The target is a bacterial antitoxin of the HicB family, part of a type II toxin-antitoxin system, and the sequence used here may be just one domain of it. The site combined an acidic helix with a neighbouring lysine-rich loop and strand.

Target sequence: MILDIIVKKTDDGFTAEIPSLKGCESWAHDEETVLDKILEIASFYLKIDTLKKLKLDKARVSKNKSVYKLVVEKEFL

The binder was a nanobody, with this starting sequence: QVQLVESGGGLVQAEGSLRLSCLVSGDISGLKSIGWYRQAPGKQREFVARITKIEVEIYADSVRGRFTISKDNSKKTLYLQMGSLQPEDTAVYYCRLRMDTIYWGQGTQVTVSS

Predicted complex (target, then binder):
Amino acid sequence: MILDIIVKKTDDGFTAEIPSLKGCESWAHDEETVLDKILEIASFYLKIDTLKKLKLDKARVSKNKSVYKLVVEKEFL
Amino acid sequence: QVQLVESGGGLVQAEGSLRLSCLVSGDISGLKSIGWYRQAPGKQREFVARITKIEVEIYADSVRGRFTISKDNSKKTLYLQMGSLQPEDTAVYYCRLRMDTIYWGQGTQVTVSS
Repeated sequence: MILDIIVKKTDDGFTAEIPSLKGCESWAHDEETVLDKILEIASFYLKIDTLKKLKLDKARVSKNKSVYKLVVEKEFL
Repeated sequence: QVQLVESGGGLVQAEGSLRLSCLVSGDISGLKSIGWYRQAPGKQREFVARITKIEVEIYADSVRGRFTISKDNSKKTLYLQMGSLQPEDTAVYYCRLRMDTIYWGQGTQVTVSS
């Protein structure tokens, strides 16, 4: 299963969301922190016990927007 | 103060493999991520791979399935295992560490010949 994570730079920080998981969103002062926060929230939605087995691909980058592909292995669903 | 020292670069034939190392010194208790970037001549520096504070691995689309990032905390060393190397992978590879600020290493040259 592959989910999109959309990270946007804002005036005072970064927002992250996973559109396919309703209400899965977060904010932080930097991109590294907001990404870790959204992954922790996603693990709760997906009922995954460990984040170490999650892999992300950075699919594209624009000026204020980064899209990551969260690859969830079938055994964790 | 944090210092990053890359090693393991060199000349390799296409389809070959290399392992890069980045030795980390200094206090990194505030670490947010650590990873690899690369820059080919005449091109912008581009993301390759990183490990976040919670140890999630993130890869550029162009290296997916060919490169593996890892770290050994006891040796304070970050690794990049590069397989199925192509001439397009030729670049200077930089270790990058993010805390409140960004630290860069000096880089190590990787050259892939056909």

Residues are numbered sequentially along each chain, not by an antibody scheme. Every structure and binding effect described here was predicted by computer, not measured. Each design was built on the best one so far, called the reference, and all mutations were in the binder.

The first design was Glu57Phe/Tyr59Gln, in CDR2. Both original residues made backbone hydrogen bonds to the target's strand, Glu57 with Leu56 and Tyr59 with Leu56 and Lys58. The predicted gain was large, and this became the reference. Those bonds survived, while Phe57 added one to the target's Leu54 and lay against its Lys53 and Lys55. Gln59 also hydrogen-bonded to the target's Asp57. An aromatic ring suits the long hydrocarbon stems of lysines, but this design alone could not divide the credit between the mutations.

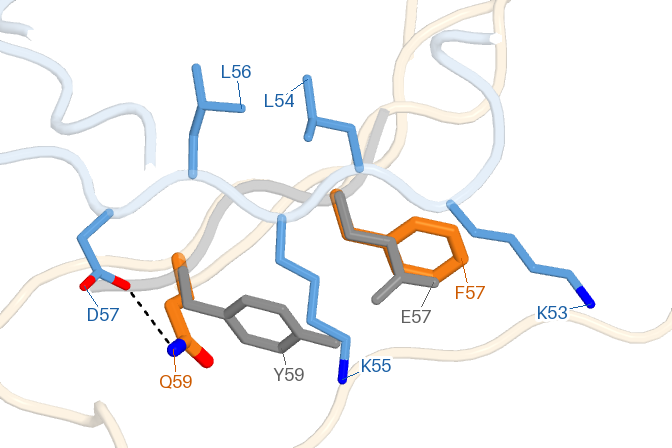
Glu57Phe/Tyr59Gln beside target residues Lys53 to Asp57, with old side chains in gray, new ones in orange and the target's residues in blue. The close-ups each come from a single predicted structure, whose polar contacts are dashed; the description keeps to bonds found in a majority of the models.

Ser33Val, in CDR1, replaced a serine that hydrogen-bonded to the target's Glu32. It was predicted to be very harmful. Valine only grazed Glu32, and the binder's Lys32 lost its salt bridge to the target's Asp30. A hydrophobic branch was probably a poor substitute for a small hydroxyl beside this carboxylate.

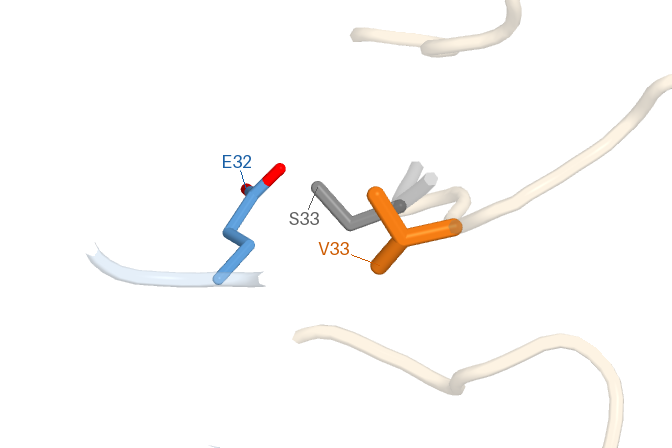
Ser33Val next to the target's Glu32.

Ile58Asn changed a CDR2 residue that rested against the target's Leu35 and Tyr68. The predicted effect was strongly negative. The variant could not be placed reliably on the target, so its contacts are unknown, though a polar amide would plausibly fit this hydrophobic patch badly.

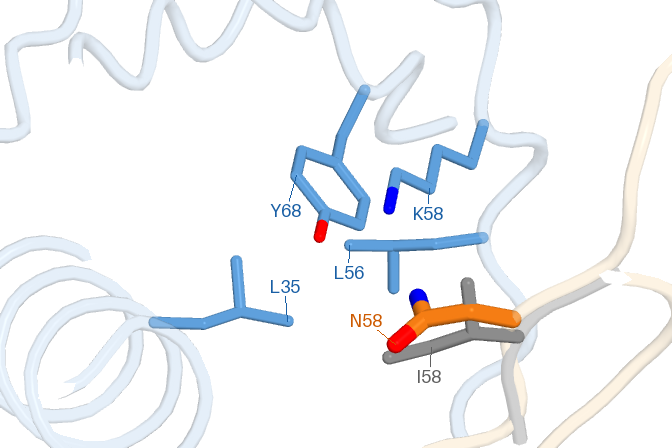
Ile58Asn laid onto the earlier design's pose, near the target's Leu35, Leu56, Lys58 and Tyr68.

Next came Lys32Arg in CDR1, where the lysine formed a salt bridge with the target's Asp30. This was predicted to be helpful and was carried forward. Arg32 hydrogen-bonded to the target's Thr33 instead, and the binder's Arg50 settled against Glu32, giving up a hydrogen bond to Tyr68 but also an unfavourable approach to Lys58. Arginine's broader set of hydrogen-bond donors may suit the helix, although the nearby rearrangement could matter as much.

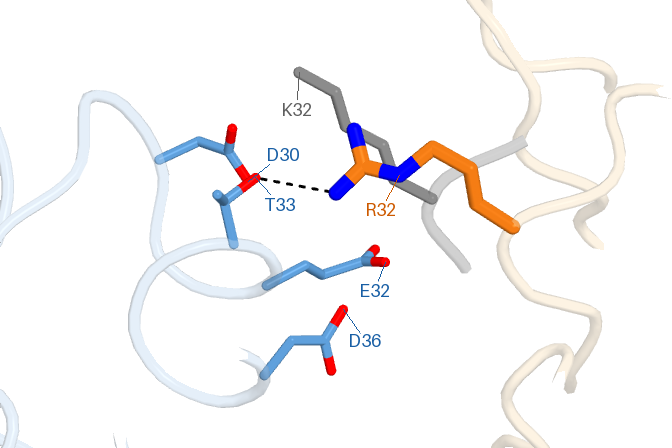
Lys32Arg among the target's Asp30, Glu32, Thr33 and Asp36.

Arg96Gly removed a CDR3 side chain that made a salt bridge with the target's Glu32. The result was a large predicted loss. Glycine kept no stable contact with the target. The missing charge pair is the simplest explanation, though glycine may also have loosened the loop.

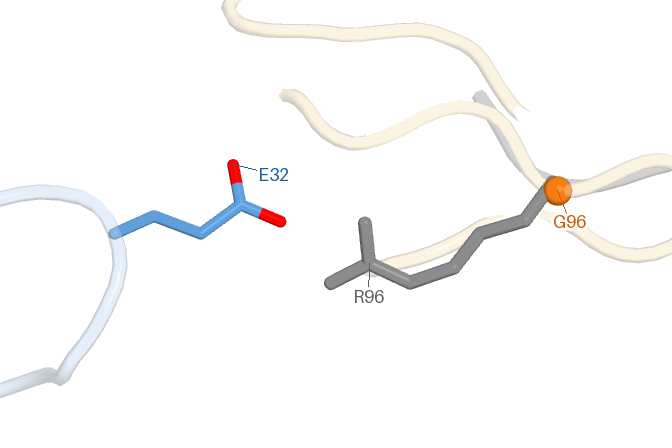
Arg96Gly and the target's Glu32.

Ile58Trp put a large aromatic ring where isoleucine now touched the target's Leu35, Leu56 and Tyr68. It was predicted to be very harmful, and the modelled binding position was uncertain. Taken with the asparagine result, this suggested that the patch needs a hydrophobic side chain of moderate size.

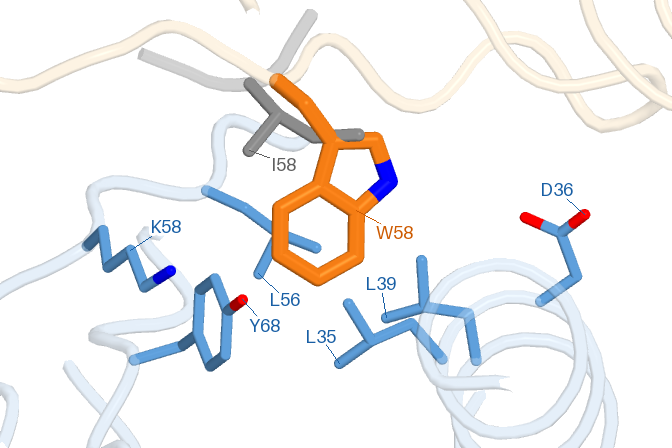
Ile58Trp with nearby target residues, including Leu35, Leu39, Leu56 and Tyr68.

Phe57Trp/Gln59Lys altered two residues that paired with the target's backbone. Phe57 also leaned on the target's Lys53, and Gln59 hydrogen-bonded to its Asp57. The predicted effect was sharply negative, with no dependable model of the complex. Tryptophan may have been too bulky, or lysine unwelcome beside an already lysine-rich strand, and the two possibilities could not be separated.

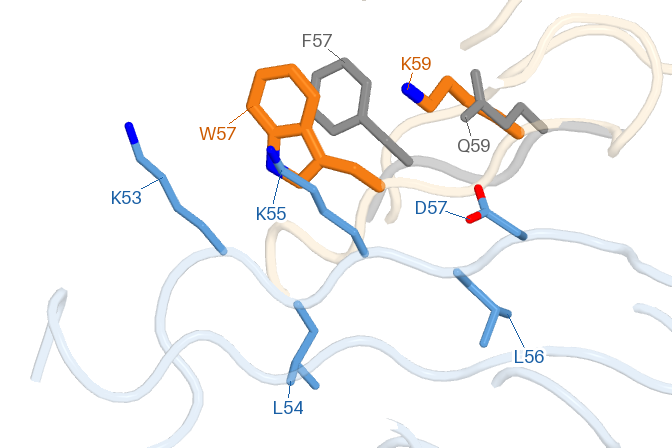
Phe57Trp/Gln59Lys alongside target residues Lys53 to Asp57.

Phe57Leu changed only the ring lying on the target's Lys53, at a position whose backbone bonded to Leu54 and Leu56. A large loss was predicted. Leucine kept both backbone bonds but touched the target's Lys55 instead of Lys53. Hydrophobicity alone was apparently not enough, and the ring's flat face probably mattered.

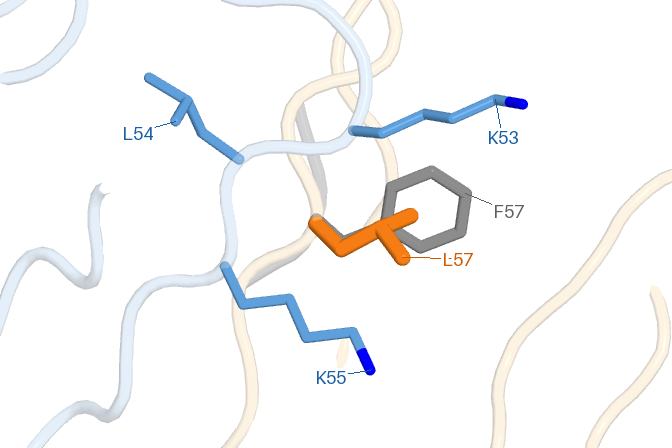
Phe57Leu near the target's Lys53, Leu54 and Lys55.

Phe57Val/Arg98Tyr replaced the same ring along with a CDR3 arginine that formed salt bridges to the target's Asp30 and Glu32. Together they were predicted to be very harmful. No trustworthy binding geometry emerged, so neither the smaller side chain nor the lost charge could be singled out.

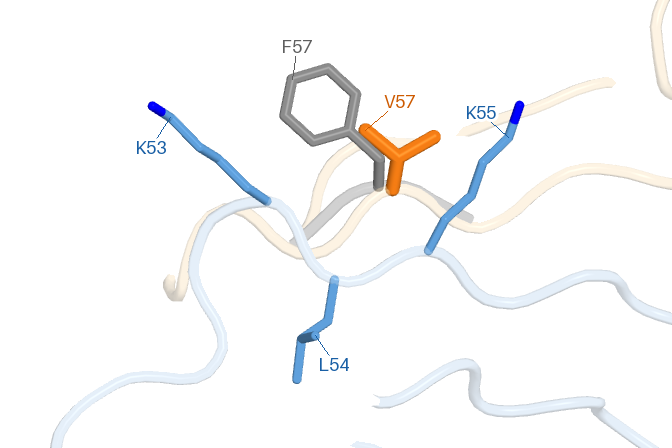
The Phe57Val mutation near the target's Lys53, Leu54 and Lys55.

In Glu55Gln/Arg98His, that doubly bridging arginine changed together with a CDR2 glutamate that lay against the target's Lys52 and made a backbone hydrogen bond to Lys53. This gave a large predicted loss. Gln55 kept both contacts, whereas His98 touched and hydrogen-bonded to Glu32 without forming either salt bridge. The contacts pointed toward position 98, but neutralizing Glu55 beside the target's lysines could also have contributed.

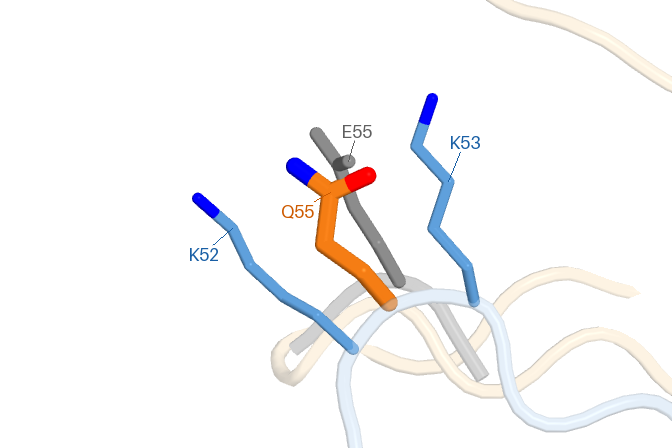
The Glu55Gln mutation beside the target's Lys52 and Lys53.

Ile54Lys introduced a charge at a CDR2 position that rested on the target's Leu51. The predicted effect was positive, and the design became the reference. Lys54 kept the Leu51 contact and added a salt bridge to the target's Glu40, while the binder's Val56 gained contact with Leu39. Lysine seemed to do two jobs, its stem standing in for isoleucine and its tip reaching the acidic helix. In this model, the binder's Arg32 also formed a salt bridge with Asp36.

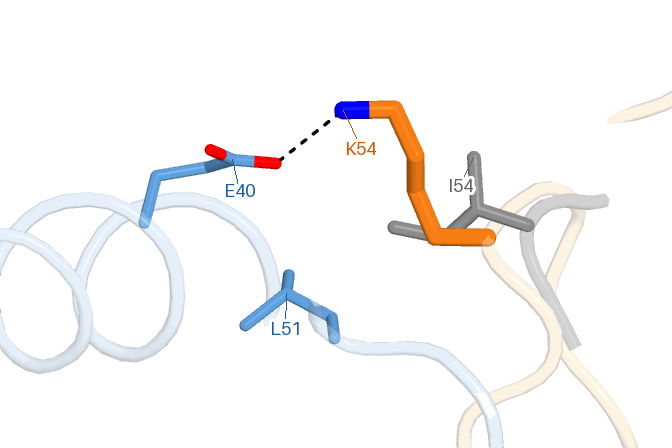
Ile54Lys with the target's Glu40 and Leu51.

Arg98Asp reversed the charge of the residue bridging the target's Asp30 and Glu32. It was predicted to be highly harmful. Asp98 sat close to the like-charged Glu32, and the binder's Arg96 lost its own salt bridge there. The binder's Arg32 and Arg50 formed new bridges to Asp30 and Glu32, respectively, but apparently could not compensate. This single mutation supported the need for positive charge at position 98.

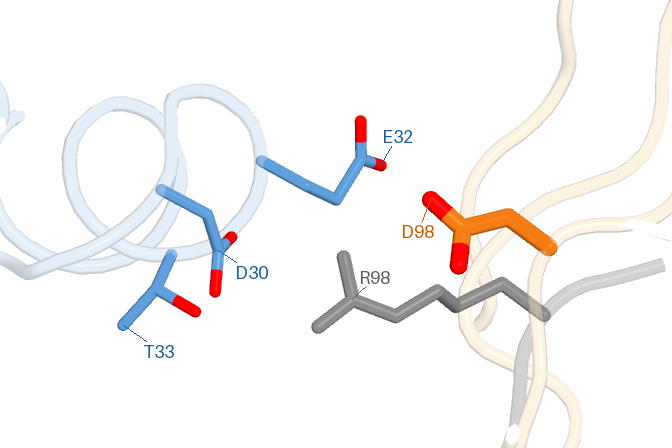
Arg98Asp near the target's Asp30, Glu32 and Thr33.

Phe57Glu/Gln59Tyr restored the starting residues in place of the ring on the target's Lys53 and the amide bonded to its Asp57. The predicted loss was large. The backbone hydrogen bonds remained and Glu57 touched Lys55, but the Lys53 packing and the Asp57 bond were gone. Strand pairing alone therefore seemed not to account for the advantage of Phe57 and Gln59.

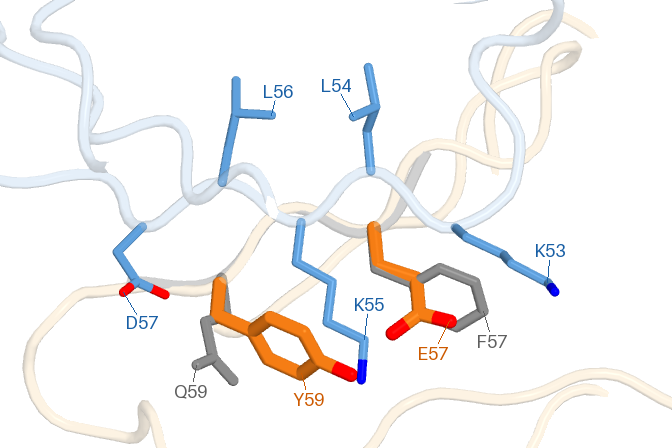
Phe57Glu/Gln59Tyr alongside target residues Lys53 to Asp57.

Ser33Glu put an acid in place of the hydroxyl that hydrogen-bonded to the target's Glu32. The predicted effect was strongly negative. Glu33 pressed against Glu32, bringing like charges together, and the binder's Arg32 lost its bridge to Asp36. Repulsion probably added to the problem shared with valine, since neither replacement kept serine's hydrogen bond.

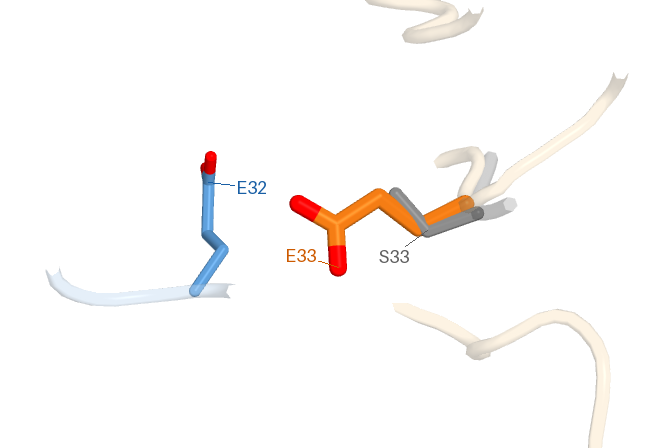
Ser33Glu next to the target's Glu32.

Phe57Ser exchanged the ring resting on the target's Lys53 for a small polar group. It was predicted to be harmful, though less severely than leucine had been in an earlier reference. Serine kept the backbone bonds to Leu54 and Leu56 but lost the Lys53 packing, and the binder's Arg32 again let go of Asp36. The missing ring was the likely cause, although the contacts did not explain why serine cost less than leucine.

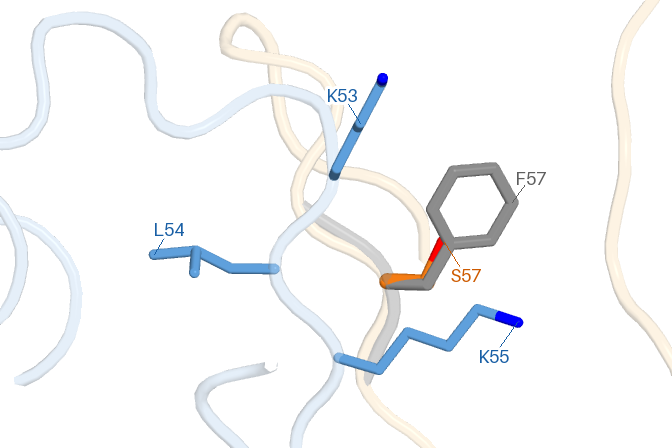
Phe57Ser near the target's Lys53, Leu54 and Lys55.

Arg50Asp/Phe57Ile changed two CDR2 residues, the arginine lying against the target's Glu32 and the phenylalanine on its Lys53. A large predicted loss followed, and the complex could not be modelled with confidence. An acid near Glu32 and the removal of the ring both echoed earlier losses, but their shares were unknown.

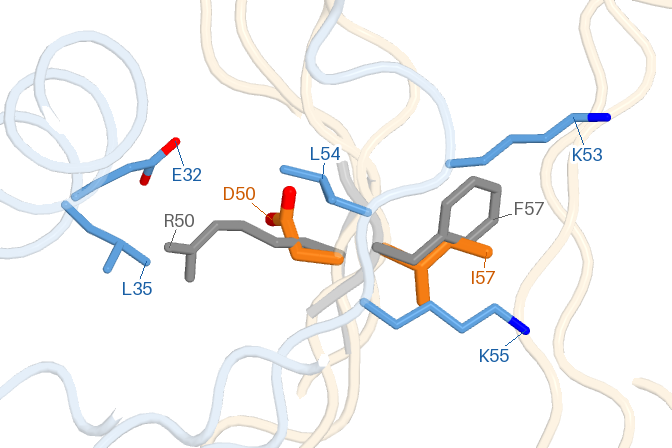
Arg50Asp/Phe57Ile laid onto the earlier design's pose, near the target's Glu32, Leu35 and Lys53 to Lys55.

The best design overall carried Lys32Arg/Ile54Lys/Glu57Phe/Gln59, the last from the Tyr59Gln mutation. It showed a large predicted gain over the start, with a confidently modelled interface.

Final sequence: QVQLVESGGGLVQAEGSLRLSCLVSGDISGLRSIGWYRQAPGKQREFVARITKKEVFIQADSVRGRFTISKDNSKKTLYLQMGSLQPEDTAVYYCRLRMDTIYWGQGTQVTVSS

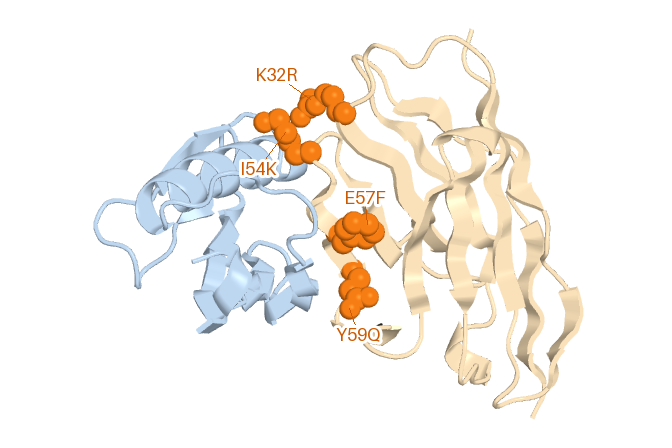
The whole final complex, with the target in pale blue, the binder in pale orange and the side chains that differ from the start as orange spheres.

Against the target's acidic helix and the adjoining Asp30, the predictions favored positive charge: binder Arg96 and Arg98 around Glu32 and Asp30, Arg32 toward Thr33 and Asp36, and Lys54 reaching Glu40. Position 33 did best with serine's small hydroxyl bonded to Glu32.

Along the target's strand, they favored backbone pairing through CDR2, with phenylalanine at binder position 57 against Lys53 and a mid-sized hydrophobic isoleucine at 58 against Leu56 and Tyr68. Gln59 supplied a hydrogen bond to Asp57, though it was never tested alone. The changes to avoid, by these predictions, were placing acids near the target's Glu32, removing the CDR3 arginines, making position 58 polar or bulky, and giving up the ring at 57.